# Designing a nanobody against phosphoribosyl-ATP diphosphatase

The target is a bacterial phosphoribosyl-ATP diphosphatase: MTNFEKVRLFMKTYGQEVKDKAGFSDAKTNKLRIDLIKEELEELTEAMQDENLLEVADALTDILYVTYGAGHAFGIDLDKCFEEVQNSNMSKLGEDGKPIYNEAGKVMKGPNYFKPDLSKYLN

The starting nanobody, numbered sequentially rather than by an antibody scheme: EVQLLESGGGLVQPGGSLRLSCAASGFTFKSYGMSWVRQAPGKGPEWVSGIFWRTGSTYYADSVKGRFTISRDNSKNTLYLQMNSLRAEDTAVYYCARSPPIFGFGAYDYRGQGTLVTVSS

Here is the predicted structure of the unmutated complex.
């Protein structure tokens, strides 16, 4: 099971809304999903200020968990979306299979670059 | 051992007010989201309100929004529910509930014994 699938199992087990089709939920659910991510980001901020690496790992893991939860709440397949974005990011390589940089050190788009198309996962 | 002890329930007339308290012990109170859940006689449980642990953001069921205010005092390990403009349909046993960080609101791992609120003429 992927991490996204594990979060789906958790949500179904605890009676949280899981959508099978992409779409916004009601206003309360939408706000809650935003605030869950904000809450865990604040936990990470505090863990970094405390220089506590264990708490950093916990907070980062919780951010992943609630982000995947938002994906399921909106019916967005984040496993497929992530794969699309990853393939796009890796398509920036030159024909020699190496990154291309400009004079400022910015990664440039190689000749086989394509933009990610997430719209095909929102139906 | 996690303990949640509700108090402040009682009999009140429509339009009246009550303040519920929940004394928490046996866990790090400031690290958990907290909720109020109520159960009317012969009905299933209904989530009423929730409060986040770090941001303090508050959430309310539509049926109580504008009338109820949830708050917490982390220094006293106490959760509160200020209930104003009470209606007969608010009659229920009110439970304090603990929500682990990843559960969000509406799901909980512990609840108290409850306190009865009766709204009647």
């Amino acid at each position: 099971m992927t991490n996204f699938e594990k979060v789906r199992l958790f949500m179904k087990t605890y009676g949280q809304e899981v959508k099978d089709k992409a779409g916004f939920s009601d206003a309360k659910t939408n706000k809650l999903r935003i605030d869950l991510i904000k809450e865990e980001l604040e936990e990470l901020t505090e863990a970094m200020q405390d220089e506590n690496l264990l708490e950093v790992a916990d907070a980062l893991t919780d951010i992943l968990y609630v982000t995947y939860g938002a994906g399921h709440a909106f019916g967005i397949d984040l496993d497929k979306c992530f794969e699309e974005v990853q393939n796009s990011n890796m398509s920036k390589l030159g024909e020699d299979g190496k990154p291309i940089y400009n004079e400022a050190g910015k990664v440039m788009k190689g000749p086989n670059y394509f933009k990610p198309d997430l719209s095909k996962y929102l139906n | 051992e996690v303990q949640l002890l509700e108090s402040g329930g009682g009999l009140v007339q429509p339009g009246g007010s009550l303040r519920l308290s929940c004394a928490a012990s046996g866990f790090t109170f400031k690290s958990y989201g907290m909720s109020w859940v109520r159960q009317a006689p012969g009905k299933g449980p209904e989530w009423v309100s929730g409060i986040f642990w770090r941001t303090g953001s508050t959430y309310y069921a539509d049926s109580v929004k504008g009338r109820f205010t949830i708050s917490r005092d982390n220094s006293k390990n106490t959760l509160y529910l200020q209930m104003n403009s009470l209606r007969a349909e608010d009659t229920a046993v009110y439970y304090c509930a603990r929500s682990p960080p990843i559960f969000g609101f509406g799901a909980y791992d512990y609840r108290g014994q409850g306190t009865l609120v009766t709204v009647s003429s």

All structures and binding effects here are computed, not measured in a lab.

1. Problem: The starting nanobody, our first template, has no reliable pose, so the contacts of its CDR2 residues Phe52 and Tyr59 are unknown. What affinity change is expected for F52L/Y59T? Solution: None to speak of. Leu52 is modelled against the target's Asp35 and Glu39, and Thr59 against its Lys28, but these contacts bring no clear benefit. The template stays.

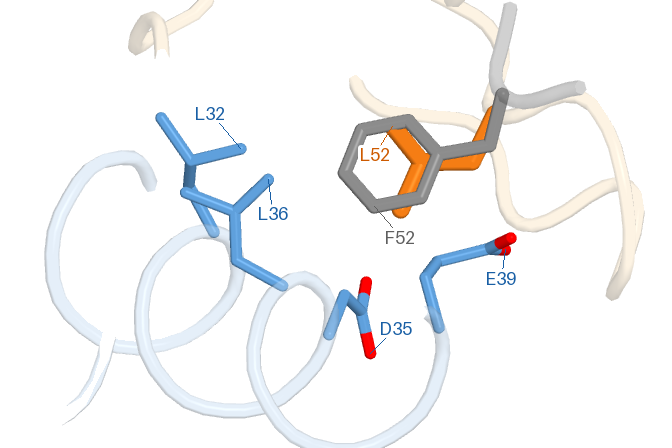
F52L is shown with the old side chain gray, the new one orange, and target residues Leu32, Asp35, Leu36 and Glu39 blue. Only one of the repeated predictions is pictured each time, with dashes for its possible hydrogen bonds; the text counts only contacts that most of the models share.

2. Problem: The binder's Gly33, in CDR1, likewise has no known partners. How does G33F affect affinity? Solution: Predicted affinity increases, and this candidate becomes the template. Phe33 makes no consistent contact with the target, so contacts don't explain the gain. Replacing a flexible glycine may help organize the binding loops.

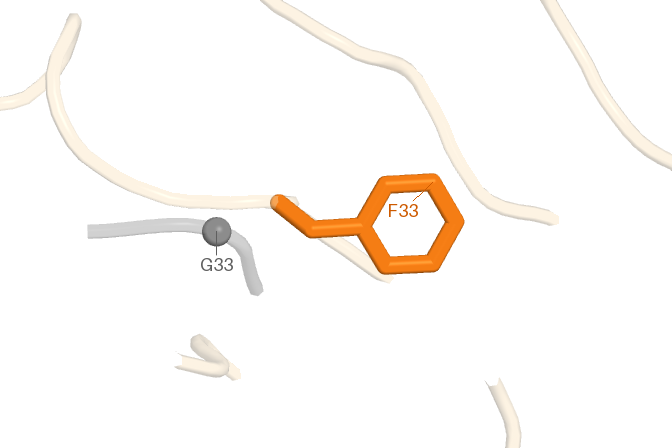
G33F is shown with no target residue near enough to draw.

3. Problem: In CDR3, Phe103 rests on the target's Phe10 and Tyr14, while Gly104 grazes its Leu32. True or false: F103Y/G104Y would boost affinity. Solution: False; predicted affinity stays level. Tyr103 keeps both aromatic partners and adds a hydrogen bond to Tyr14, while Tyr104 covers the target's Leu32 and Leu36. The cost of partly burying hydroxyl groups may offset the added contact. Neither mutation is kept.

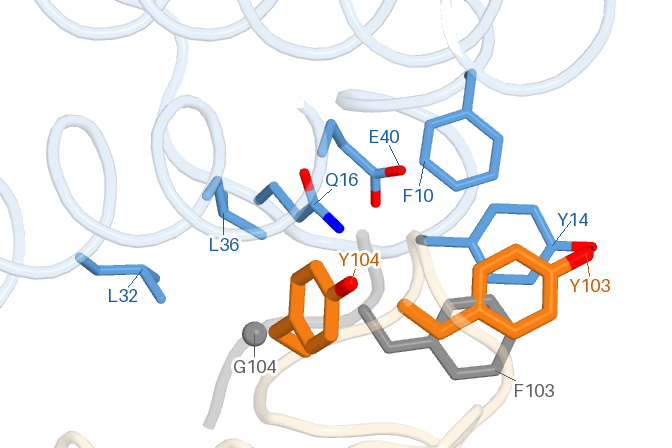
F103Y/G104Y is shown with target residues including Phe10, Tyr14, Leu32 and Leu36.

4. Problem: Pro101 in CDR3 only brushes the target's Leu36 and Glu40. True or false: P101Y would cost some binding. Solution: False; binding is predicted to hold. Tyr101 lies against Leu36 and hydrogen-bonds to Glu40, which may just compensate for losing proline's rigidity. The template keeps Pro101.

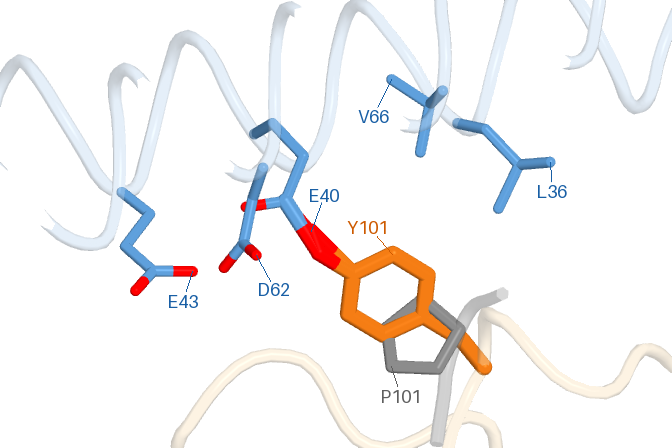
P101Y is shown with the target's Leu36, Glu40, Glu43, Asp62 and Val66.

5. Problem: With Phe33 in place, the binder's Phe52 sits against Leu32, Asp35, Leu36 and Glu39 on a target helix. Is binding lost with F52L alone? Solution: No, modelled binding is preserved. Leu52 reaches only Asp35 and Glu39, and the binder's Ser57 loses its hydrogen bond to Asp35. However, binder Trp47 now meets target Lys28, and binder Trp53 touches Leu36 and hydrogen-bonds to Glu39. These neighbors seem to take up the slack. The template is unchanged.

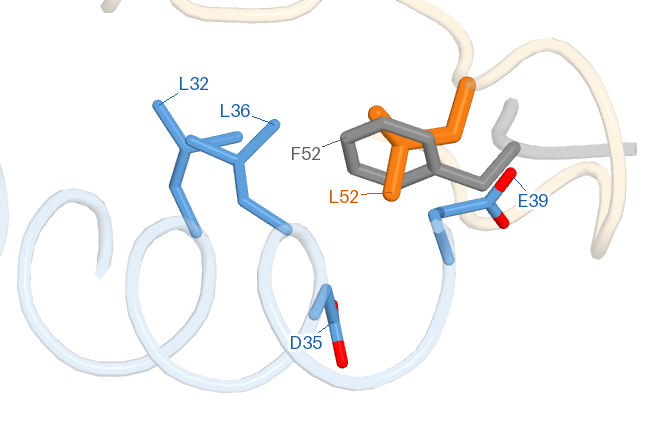
F52L is shown beside the target's Leu32, Asp35, Leu36 and Glu39.

6. Problem: The binder's Tyr59 lies across the target's Lys31 and Leu32, hydrogen-bonding to the Lys31 backbone and to Asp35. What affinity change is expected for Y59K? Solution: A large predicted decrease, and the candidate is dropped. It has no reliable pose. Lysine probably forfeits the ring's packing while bringing positive charge close to Lys31. The earlier threonine here came with F52L, in a design that had no settled pose to lose.

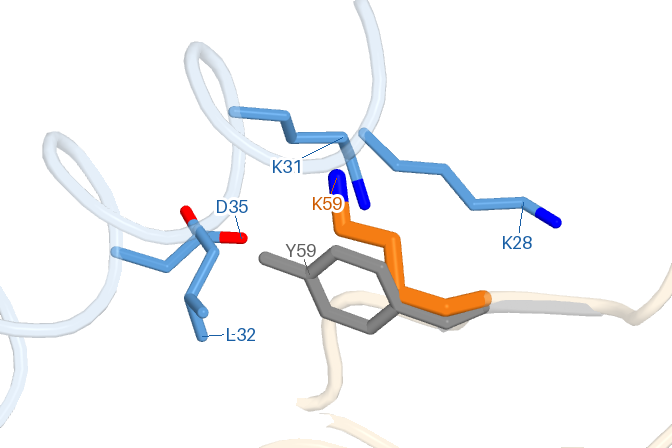
Y59K is laid onto the earlier design's pose, beside the target's Lys28, Lys31, Leu32 and Asp35.

7. Problem: Binder Phe52 still spans the target's Leu32, Asp35, Leu36 and Glu39. How does F52M affect affinity? Solution: There is no discernible effect on predicted affinity. Met52 keeps all those partners except Leu32, and binder Trp53 settles against Glu39. A flexible hydrophobic chain seems an adequate substitute for the ring, but it is not carried forward.

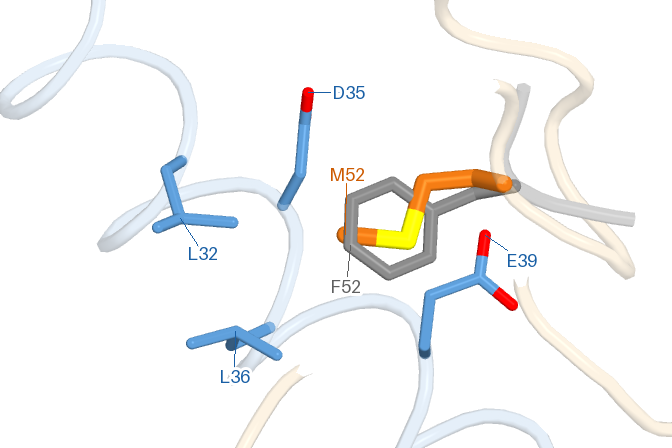
F52M is shown with the target's Leu32, Asp35, Leu36 and Glu39.

8. Problem: Valine is much shorter than the binder's Phe52, which covers that same helical patch. True or false: F52V would raise affinity. Solution: False; computed affinity stays level. Val52 touches only target Asp35, and the binder's Arg54 and Thr55 lose their hydrogen bonds to target Glu39. Binder Phe33 now meets Leu32, Leu36 and Glu39, perhaps standing in for the missing ring. Phe52 stays in the template.

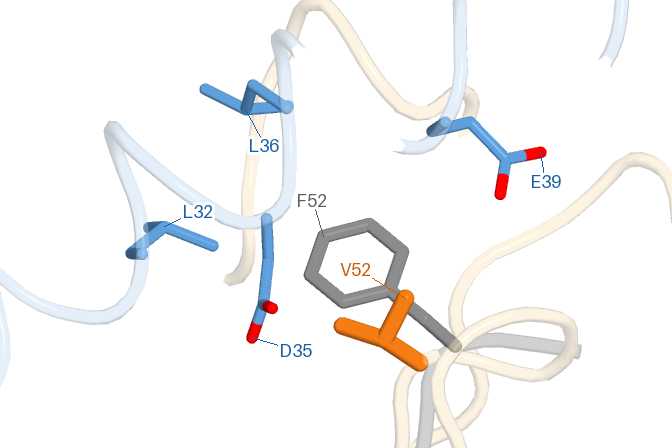
F52V is shown alongside the target's Leu32, Asp35, Leu36 and Glu39.

9. Problem: Binder Pro101 has only glancing contact with the target's Leu36 and Glu40. True or false: P101W would weaken binding. Solution: False; predicted binding is retained. Trp101 reaches the target's Asp62, Tyr65 and Val66. There is apparently room for a large ring in this template, though covering a charged aspartate may cancel the packing benefit. The mutation is set aside.

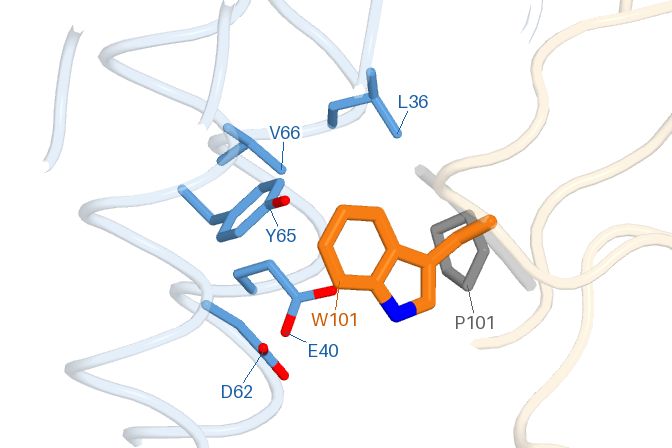
P101W is shown with the target's Leu36, Glu40, Asp62, Tyr65 and Val66.

10. Problem: Ser31 in CDR1 has no consistent target partner, and Gly56 in CDR2 skims the target's Glu39. Is binding lost with S31R/G56N? Solution: No, it is predicted to be preserved. Arg31 only grazes the target's Glu43 and Glu55, and Asn56 still just skims Glu39. Binder Tyr59 gains a hydrogen bond to the backbone of target Leu32. The new side chains probably engage too loosely to matter, and neither is kept.

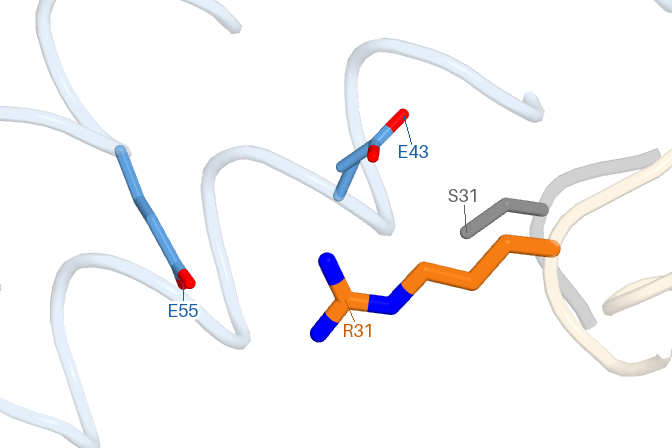
S31R is shown near the target's Glu43 and Glu55.

11. Problem: The target patch beneath binder Phe52 mixes acidic Asp35 and Glu39 with hydrophobic Leu32 and Leu36. What affinity change is expected for F52R? Solution: A predicted decrease, with no dependable pose, so Phe52 stays. Since leucine, methionine and valine are all tolerated, the likely trouble is putting a charge in a sheltered position, even with acids nearby.

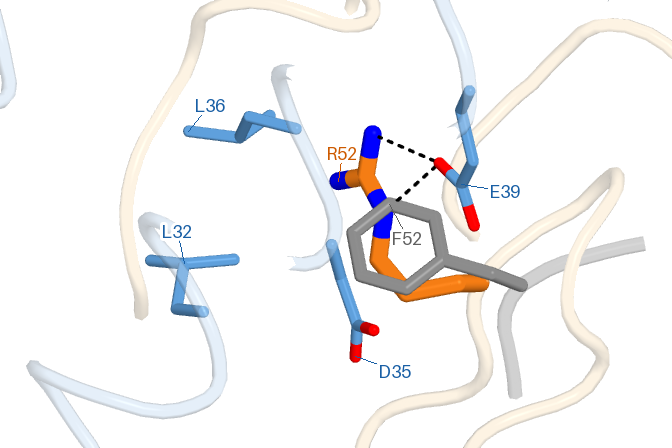
F52R is shown with the target's Leu32, Asp35, Leu36 and Glu39.

12. Problem: Phe105 in CDR3 leans on the target's Lys28 and Leu32. What does F105D do to affinity? Solution: Predicted affinity decreases, and the candidate is discarded. It cannot be placed reliably on the target. Aspartate could in principle pair with Lys28, but a short, charged side chain is probably a poor replacement for a ring against Leu32.

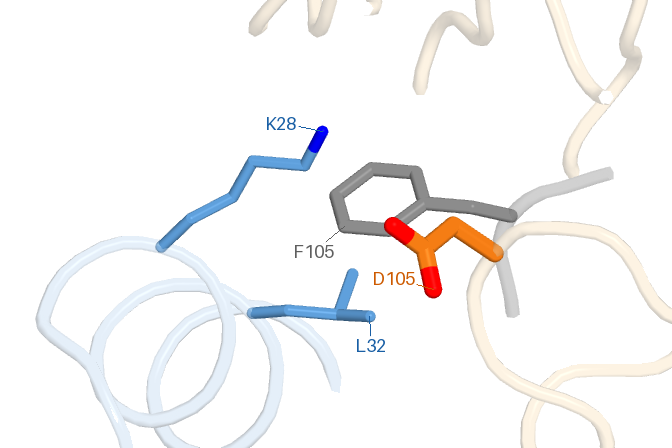
F105D is shown beside the target's Lys28 and Leu32.

13. Problem: Phe29 in CDR1 makes no lasting contact with the target. True or false: F29S would boost affinity. Solution: True, predicted affinity goes up, and F29S joins G33F in the template. Ser29 has no lasting contact either, but the binder's Ser31 gains a hydrogen bond to target Glu43. The effect looks indirect: removing the bulky ring may let CDR1 settle differently.

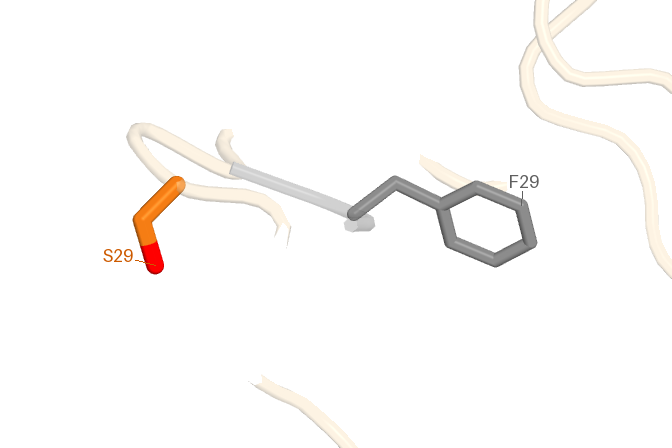
F29S is shown with the old binder laid onto the new pose and no target residue near enough to draw.

14. Problem: In CDR3, Ile102 rests on the target's Phe10 and hydrogen-bonds through its backbone to target Gln16, which binder Gly104 now brushes. True or false: I102R/G104F would cost some binding. Solution: False; predicted binding improves greatly, and both mutations enter the template. Arg102 keeps the old contacts, lies against target Tyr65 and forms a salt bridge with target Asp62. Phe104 covers the target's Gln16, Leu32 and Leu36, while binder Phe105 leaves Lys28 and Leu32. In CDR1, Ser29 now hydrogen-bonds to target Glu55, and Ser31 meets target Glu39 and bonds to its backbone. Charge pairing and hydrophobic packing may both help, but their shares cannot be separated.

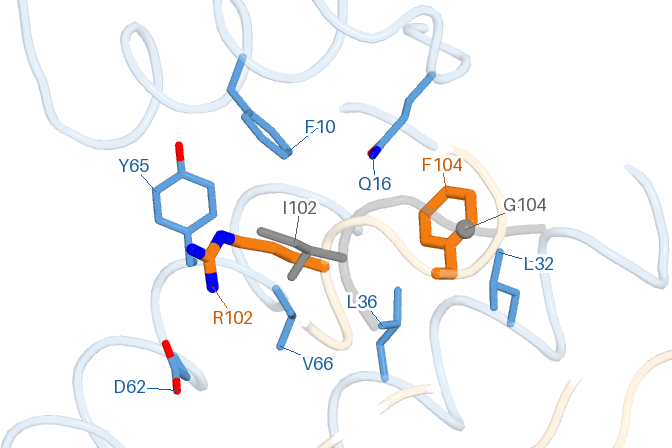
I102R/G104F is shown with target residues including Phe10, Gln16, Leu32, Leu36, Asp62 and Tyr65.

15. Problem: Binder Pro101 now sits against the target's Glu39 and Glu40. Is binding lost with P101Y in this template? Solution: Yes, predicted binding declines sharply, so proline stays. Tyr101 touches only Glu40. The binder's Ser29 and Ser31 lose their new contacts with target Glu55 and Glu39, although its Ser57 gains hydrogen bonds to target Lys31 and Asp35. Tyrosine and tryptophan are both tolerated in the earlier template, so the remodelled interface may have less room for a ring here.

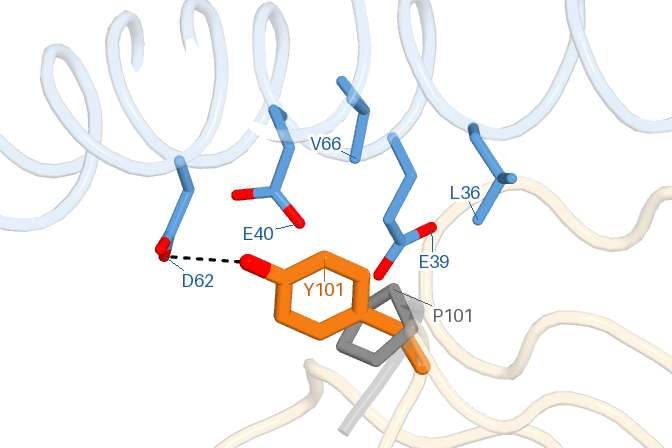
P101Y is shown with the target's Leu36, Glu39, Glu40, Asp62 and Val66.

The best design is candidate 14, which carries F29S/G33F/I102R/G104F and is predicted to bind far better than the starting nanobody, with a confidently modelled interface: EVQLLESGGGLVQPGGSLRLSCAASGFTSKSYFMSWVRQAPGKGPEWVSGIFWRTGSTYYADSVKGRFTISRDNSKNTLYLQMNSLRAEDTAVYYCARSPPRFFFGAYDYRGQGTLVTVSS

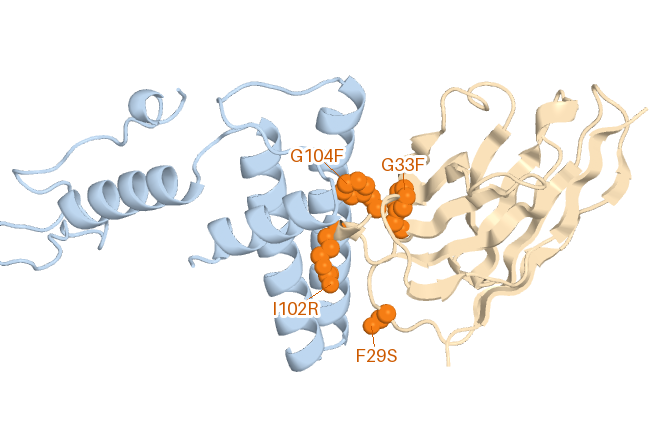
The final complex is shown with the target pale blue, the binder pale orange, and side chains that differ from the start as orange spheres.

So what does this target want? The predictions favor a CDR2 that lies along the target helix from Lys31 to Glu46. Binder Tyr59 supplies both packing and hydrogen bonds at one end, Thr55 bonds to target Glu39, and Arg54 forms a salt bridge with target Glu46. Binder position 52 accepts hydrophobic side chains of several sizes.

In CDR3, the predictions favor Arg102 and Phe104 as a pair, the first reaching target Asp62 and the second covering target Leu32 and Leu36. Between them, phenylalanine or tyrosine at 103 suits the target's Phe10 and Tyr14. In CDR1, Phe33 and Ser29 appear to help indirectly at first. In the final model, the binder's Ser29, Lys30 and Ser31 meet the target's acidic Glu55, Asp58 and Glu43, respectively.

The predictions disfavor trading the binder's aromatic rings for charges, as in F52R, Y59K and F105D, and replacing Pro101 with tyrosine once its neighbors have changed. Extra contacts alone often leave predicted affinity level, and a mutation tolerated in one template can be costly in another.